Shaping a minibinder against bacterial homoserine dehydrogenase

The surface we are covering on bacterial homoserine dehydrogenase is a sheet of strands with an exposed edge, flanked by a helix and a lysine-rich loop. Our binder, 82 residues long, lays its own strand along that edge and rests its first and third helices on the sheet's face.

The target sequence is: MKGLRKIDEFENKYYIRIKAVDKPGVLAKISGILAKFGISIASVTQKEKLKSQIVPVVMVTHEVKEKNLRGALKMIDKLSEIKDRSVAMRIEGV

The starting binder is: NDVPIGSISAATFRDFPRLIHRSDRRAKRARTDEELRRVGRVALRRLRRLARRHGVSDDDFDLMRILLLDYMGVELTPEELQ

Structure prediction before any mutation:
Amino acid sequence: MKGLRKIDEFENKYYIRIKAVDKPGVLAKISGILAKFGISIASVTQKEKLKSQIVPVVMVTHEVKEKNLRGALKMIDKLSEIKDRSVAMRIEGV
Amino acid sequence: NDVPIGSISAATFRDFPRLIHRSDRRAKRARTDEELRRVGRVALRRLRRLARRHGVSDDDFDLMRILLLDYMGVELTPEELQ
């Protein structure tokens, strides 16, 4: 069975915030999942937290379909190293 | 789905990224935790003004606040978040 998709489905940039354990390899796992869903990242910001082993990672994506973003974040949130549900904000143009 | 996704509408499109980048620059100059929290409180006040000006929903405001403060690396107390 096949379904038709809207040819002009809209793509947007997103802010993503992921809460992750601060240890080697975690960012690589996140990046690998994003790549699997075809999501290219424009920037990554991670601030040091002196008192916490869990750090927020904030990313900005290039233009992607929200369906792919949801799939990627759902998979990322299942990693044992991810401690809270991720959040995102769609950056809409006119 | 489980992941909350908010929206930065066309009305807030340029103002929110500018607020983030300005606030992050101020946060980078902070030399103490108390100074950093003070910068965070100012940023939150400015976010509230932006949200009111553009009619941002409460749910979207909550997501913008999380993004802004986490981008800056600032933690505020529950009282400060009000």
């Amino acid at each position: 069975m096949k379904g038709l998709r809207k040819i002009d489905e809209f793509e947007n940039k997103y802010y993503i915030r992921i809460k992750a354990v601060d240890k080697p390899g975690v960012l690589a796992k996140i990046s690998g999942i994003l790549a699997k869903f075809g999501i290219s990242i424009a920037s990554v910001t991670q601030k040091e937290k002196l008192k916490s082993q869990i750090v927020p990672v904030v990313m900005v994506t290039h233009e992607v379909k929200e369906k792919n973003l949801r799939g990627a974040l759902k998979m990322i949130d299942k990693l044992s190293e991810i401690k809270d549900r991720s959040v995102a904000m769609r950056i809409e143009g006119v | 789905n489980d992941v909350p996704i908010g929206s930065i509408s066309a009305a807030t499109f340029r103002d929110f990224p500018r607020l983030i980048h300005r606030s992050d620059r101020r946060a980078k100059r902070a030399r103490t935790d108390e100074e950093l929290r003070r910068v965070g409180r100012v940023a939150l006040r400015r976010l509230r003004r932006l949200a009111r000006r553009h009619g941002v929903s409460d749910d979207d405001f909550d997501l913008m606040r999380i993004l802004l403060l986490d981008y800056m690396g600032v933690e505020l107390t529950p009282e400060e978040l009000q």

Every structure and outcome here is a computer prediction, and nothing has been measured. Each variant is compared with the template, the best design up to that point.

We begin with H54R and G73V. The binder's His54, in the second helix, has no lasting contact, and its loop residue Gly73 only grazes the target's Lys47 and Lys49. The pair is predicted to strengthen binding, and becomes the template. Val73 now leans on both lysines, while Arg54 stays clear of the target. The added contact may help, but either swap could be responsible.

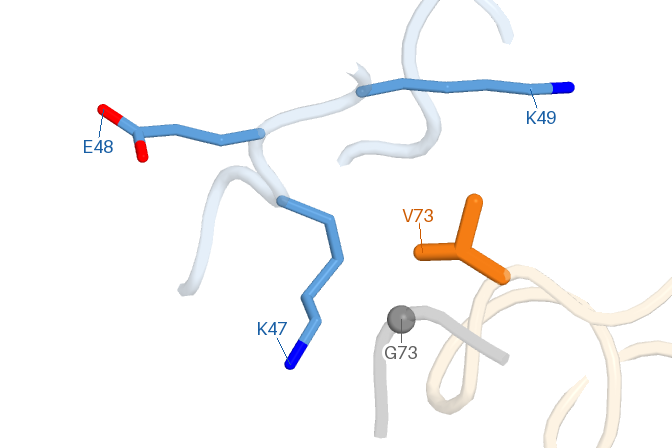
G73V beside the target's Lys47, Glu48 and Lys49, with the old side chain gray, the new one orange and target residues blue. The close-ups each come from a single predicted structure, whose polar contacts are dashed; only those that persist from model to model count as bonds in the text.

The binder is next altered by I8T, D24G and V73I. Its strand residue Ile8 touches the target's Met89 and makes backbone hydrogen bonds with Arg90 and Glu92. Asp24, in the first helix, forms a salt bridge with the target's Lys47, and Val73 meets the lysines. The predicted grip loosens sharply. Thr8 loses the Glu92 bond, Gly24 cannot form the bridge, and Ile73 keeps Lys47 alone. Any of these losses could contribute.

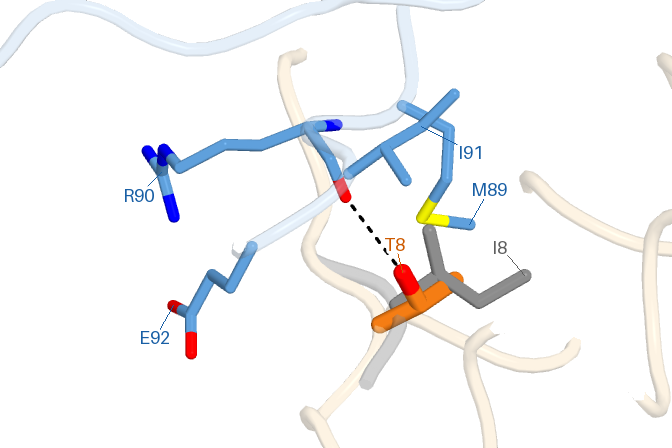
I8T with the target's Met89, Arg90, Ile91 and Glu92.

Now take D60F and V73Y. Asp60, in the third helix, lies against the target's Met89, and Val73 against its lysine loop. With these swaps, the binder is expected to bind far more loosely. The model cannot place it reliably, so we have no contacts to read. One of the rings may simply be too bulky.

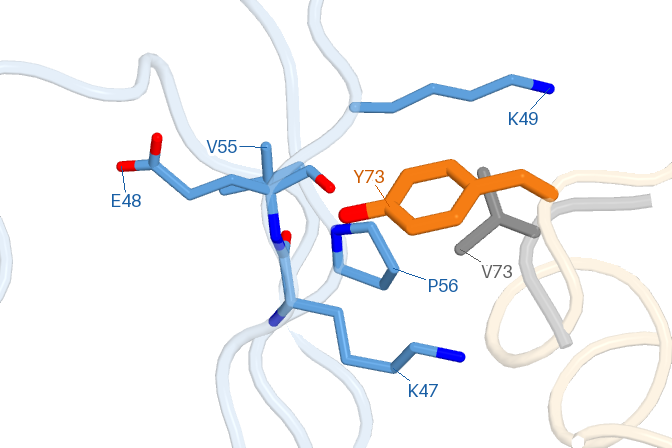
V73Y near the target's Lys47, Glu48, Lys49 and Pro56.

L67V and D70E both sit in the third helix. Leu67 touches the target's Tyr15, Arg17 and Met89, while Asp70 pairs with Arg17 and touches Pro56. These swaps greatly weaken predicted binding. Val67 reaches only Tyr15, probably leaving a gap. Glu70 bridges to Arg17 and Lys19, but also approaches the like charge of the target's Asp84.

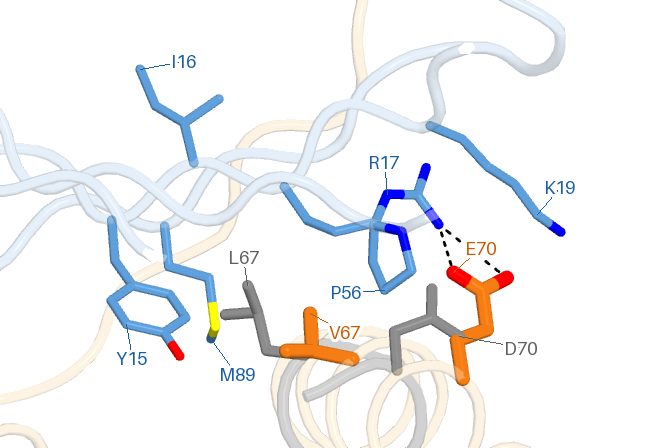
L67V and D70E among the target's Tyr15, Arg17, Lys19, Pro56 and Met89.

We then alter the binder by I8S and F16Y. Ile8 rests on the target's Met89, and Phe16, in the first helix, brushes its Tyr15. The modelled grip loosens. Ser8 gives up Met89 and the backbone bond to Glu92, while Tyr16 merely skims Met89. As with threonine, a small polar residue at 8 seems to anchor the strand poorly.

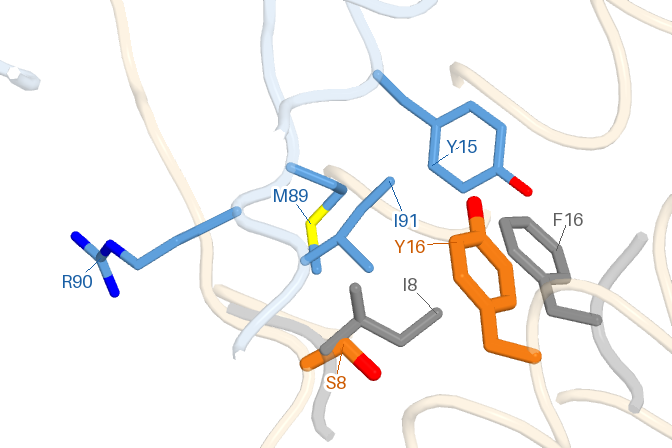
I8S and F16Y near the target's Tyr15, Met89, Arg90 and Ile91.

Consider G6L with A10P. The binder's Gly6 pairs its backbone with the target's Ala88 and Arg90, and Ala10, in the first helix, does so with Glu92. This variant is predicted to bind much more loosely. Leu6 keeps its bonds and meets Met89, but the binder's Leu63 and Met64 lose that methionine, which suggests crowding. Pro10, with no backbone hydrogen to donate, loses Glu92.

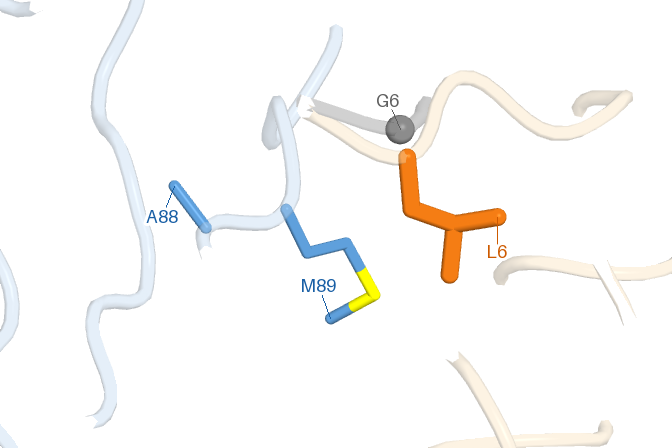
G6L beside the target's Ala88 and Met89.

F13E and E75I change a first-helix residue touching the target's Ile91 and a loop residue forming a salt bridge with its Lys49. They leave predicted binding about unchanged, and we keep the template. Glu13 still touches Ile91, and Ile75 lets go of the target. Neither the ring nor that bridge appears essential.

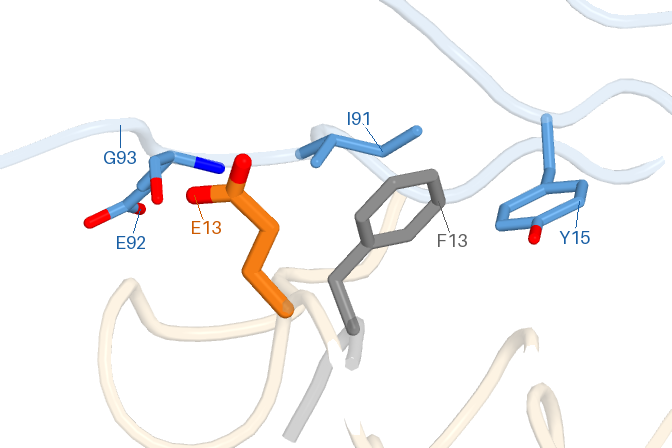
F13E with the target's Tyr15, Ile91, Glu92 and Gly93.

The binder is altered by V3I and D60S, where Val3, in the opening loop, touches Leu73 on the target's helix and Asp60 touches its Met89. The computed grip stays much as it was, and so does the template. Ile3 adds the target's Lys74 and a hydrogen bond to Arg70, while Ser60 draws back from Met89. These changes may be minor, or may cancel.

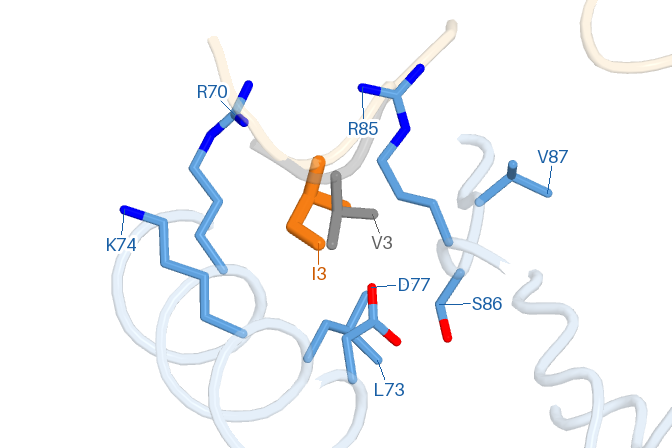
V3I near the target's Arg70, Leu73, Lys74 and Val87.

Next come A10S and L67F. Ala10 bonds with the backbone of the target's Glu92 and touches Gly93, and Leu67 lies over Tyr15, Arg17 and Met89. With both swaps, the binder is predicted to bind far more tightly, and this becomes our template. Phe67 keeps leucine's partners and adds Ile16, Val87 and Ala88, so the broad ring probably fills this patch better. Ser10 adds a hydrogen bond to the Glu92 backbone and may share the credit.

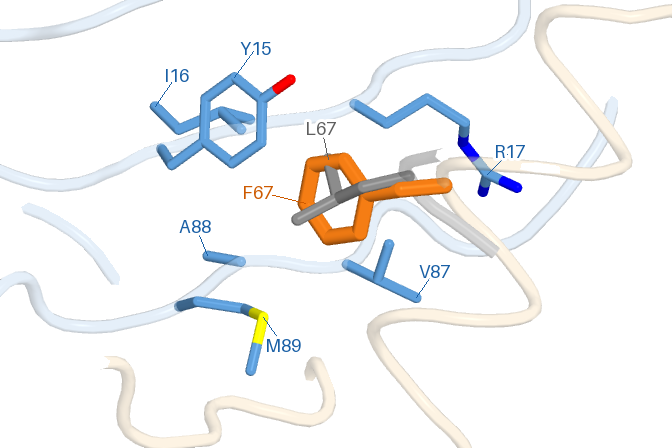
L67F among the target's Tyr15, Ile16, Arg17, Val87, Ala88 and Met89.

We turn to S7A, E34D and V73G. The strand's Ser7 hydrogen-bonds to the target's Glu92, the second helix's Glu34 has no regular partner, and Val73 now only skims the lysine loop. The swaps leave modelled binding essentially unchanged, and are not kept. Ala7 touches Glu92 without the bond, while Asp34 and Gly73 make no lasting contact. Valine at 73 thus looks dispensable in this template.

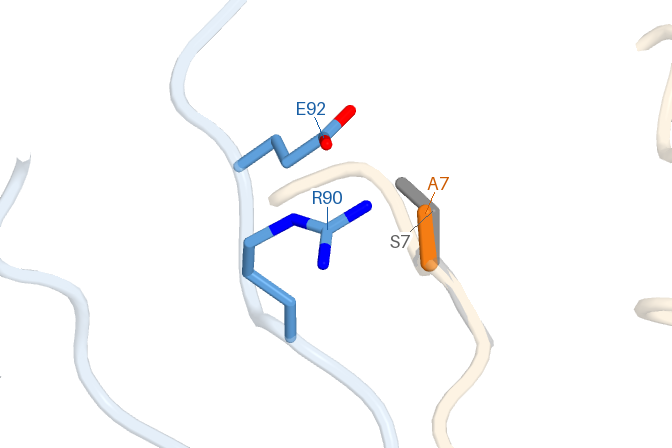
S7A beside the target's Arg90 and Glu92.

Now the binder is altered by G6A, I8L and D24Q. Gly6 pairs with the target's edge strand, Ile8 touches its Met89 and Ile91, and Asp24 bridges to its Lys47. The predicted grip loosens greatly. Leu8 loses Ile91, and Gln24 touches Lys47 without a charge to offer. Ala6 meets Met89 as the binder's Asp60 and Leu63 lose it, so even a methyl group may crowd this spot.

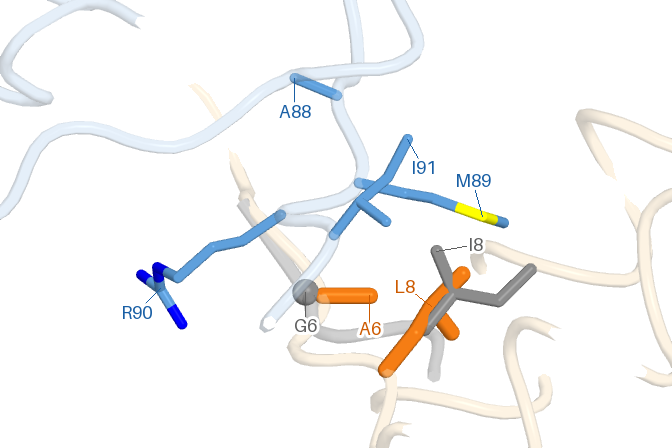
G6A and I8L along the target's Ala88, Met89, Arg90 and Ile91.

Take D2T with D70V. The binder's Asp2, in the opening loop, makes a hydrogen bond involving the backbone with the target's Arg85, and Asp70 now forms salt bridges with both Arg17 and Lys19. This variant is expected to bind much more loosely. Thr2 keeps its bond. Val70 still touches both basic residues but cannot balance their charge, which is the likelier cause.

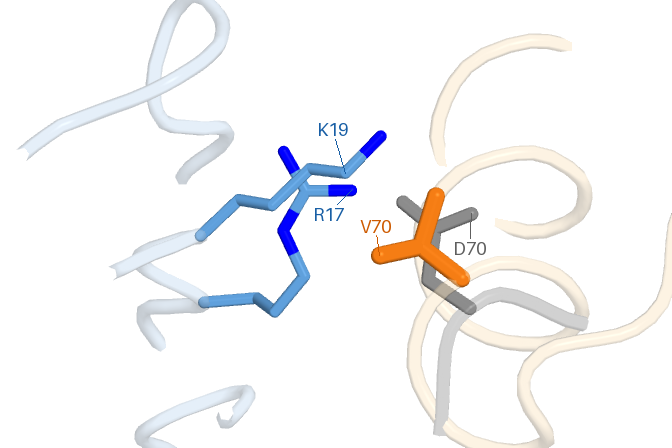
D70V facing the target's Arg17 and Lys19.

V3L, F67L and Y71F come together. Val3 touches the target's Leu73, Phe67 spans the sheet, and Tyr71, in the third helix, meets Thr45, Lys47 and Val58. The swaps sharply weaken predicted binding. Phe71 keeps tyrosine's contacts and Leu3 adds Arg85, though the binder's neighbouring Pro4 loses its bond to Ala88. Leu67 gives up Ile16 and Ala88, again suggesting that the larger ring fits better.

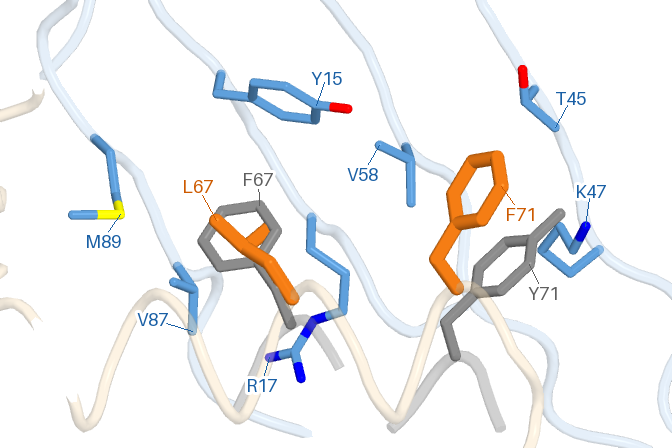
F67L and Y71F with the target's Tyr15, Arg17, Thr45, Lys47, Val58 and Met89.

We alter the binder by G6V and D60Y. Gly6 bonds with the target's Ala88 and Arg90, and Asp60 rests against Met89 between them. The modelled grip loosens drastically. No trustworthy arrangement emerges, as happened with phenylalanine at 60. Crowding around Met89 is plausible, though we cannot see it directly.

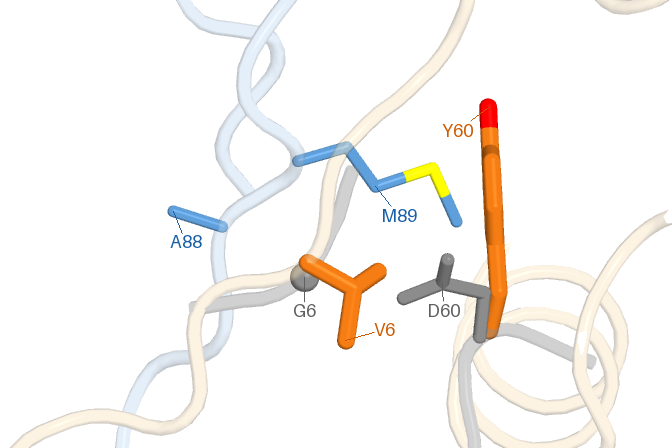
G6V and D60Y near the target's Ala88 and Met89.

Now try P17M, T32S and D62R. Pro17, in the first helix, just brushes the target's Tyr15, while Thr32 in a loop and Asp62 in the third helix have no lasting contact. With these swaps, the binder is predicted to bind more tightly, and we adopt it as the template. Met17 settles against Tyr15, and removing proline may also steady the helix. Ser32 and Arg62 stay off the target, but could act indirectly.

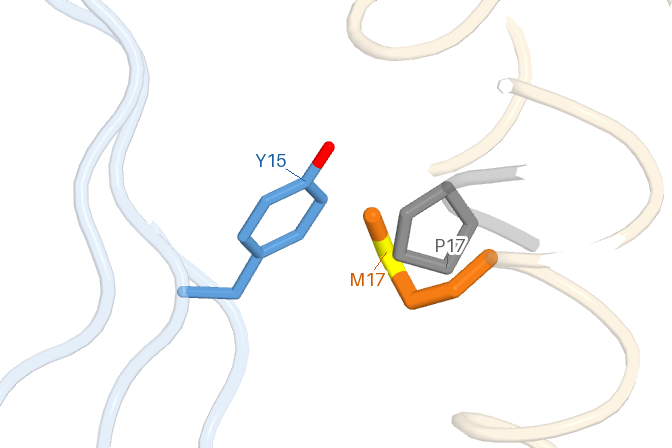
P17M beside the target's Tyr15.

D70V returns, this time with V73I. Asp70 bridges to the target's Arg17 and Lys19, and Val73 lies against its Lys47 and Lys49. The pair weakens predicted binding. Val70 retains only Pro56. Ile73 meets Lys47, Glu48 and Leu50, and the binder's Glu75 loses its bridge to Lys49. The missing charge at 70 is again the likely problem.

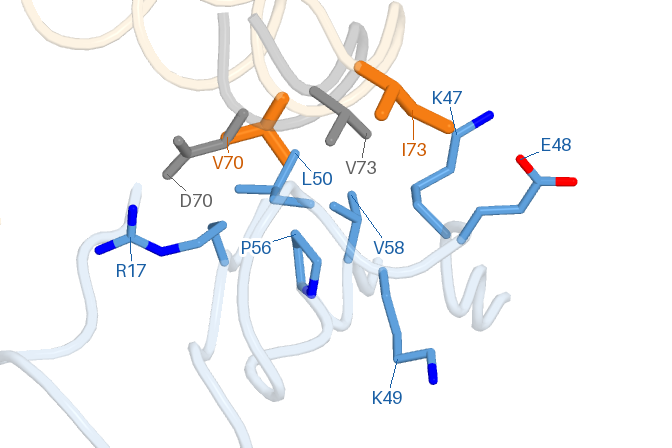
D70V and V73I with the target's Arg17, Lys47, Glu48, Leu50 and Pro56.

The binder is altered by G6H and E75L, where Gly6 pairs with the target's edge strand and Glu75 bridges to its Lys49. The computed grip loosens greatly. His6 keeps the backbone bonds, but the binder's Asp60 and Met64 lose Met89, and Leu75 leaves the target. Since losing that bridge was tolerated earlier, suspicion falls on the histidine.

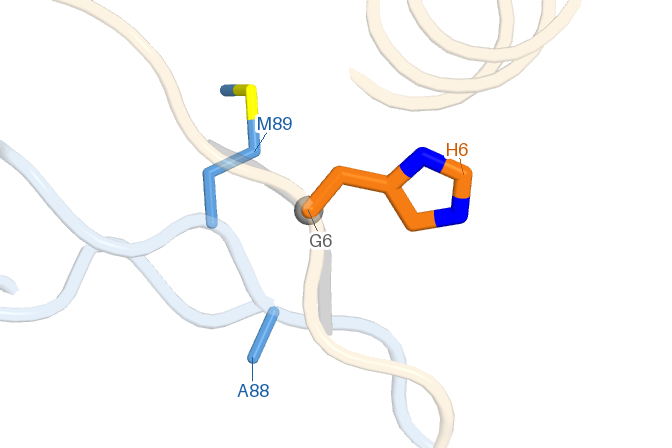
G6H beside the target's Ala88 and Met89.

The best design overall carries A10S, P17M, T32S, H54R, D62R, L67F and G73V. It has a confidently modelled interface and is predicted to bind far better than the start.

Its sequence is: NDVPIGSISSATFRDFMRLIHRSDRRAKRARSDEELRRVGRVALRRLRRLARRRGVSDDDFRLMRIFLLDYMVVELTPEELQ

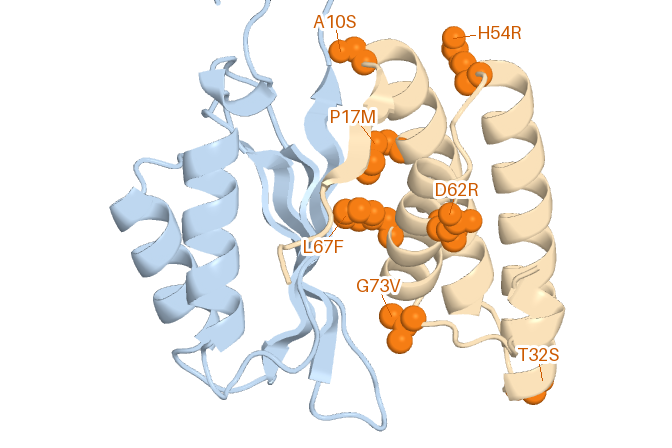
The final complex, with the target pale blue, the binder pale orange and side chains that differ from the start as orange spheres.

So what does this target want? Remembering that swaps always came in groups, the predictions favor a binder whose backbone pairs with the target's Ala88, Arg90 and Glu92, with glycine at binder position 6, isoleucine at 8 and serine at 10. On the sheet's face, they favor phenylalanine at 67, spanning the target's Tyr15 to Met89, and probably methionine at 17 against Tyr15. They favor aspartate at 70 for the target's Arg17 and Lys19 and, less certainly, at 24 for its Lys47. Binder positions 7, 13 and 75 look more forgiving. The predictions argue against any added bulk at 6, small polar residues at 8, proline at 10, rings at 60, a smaller side chain at 67 and loss of the charge at 70.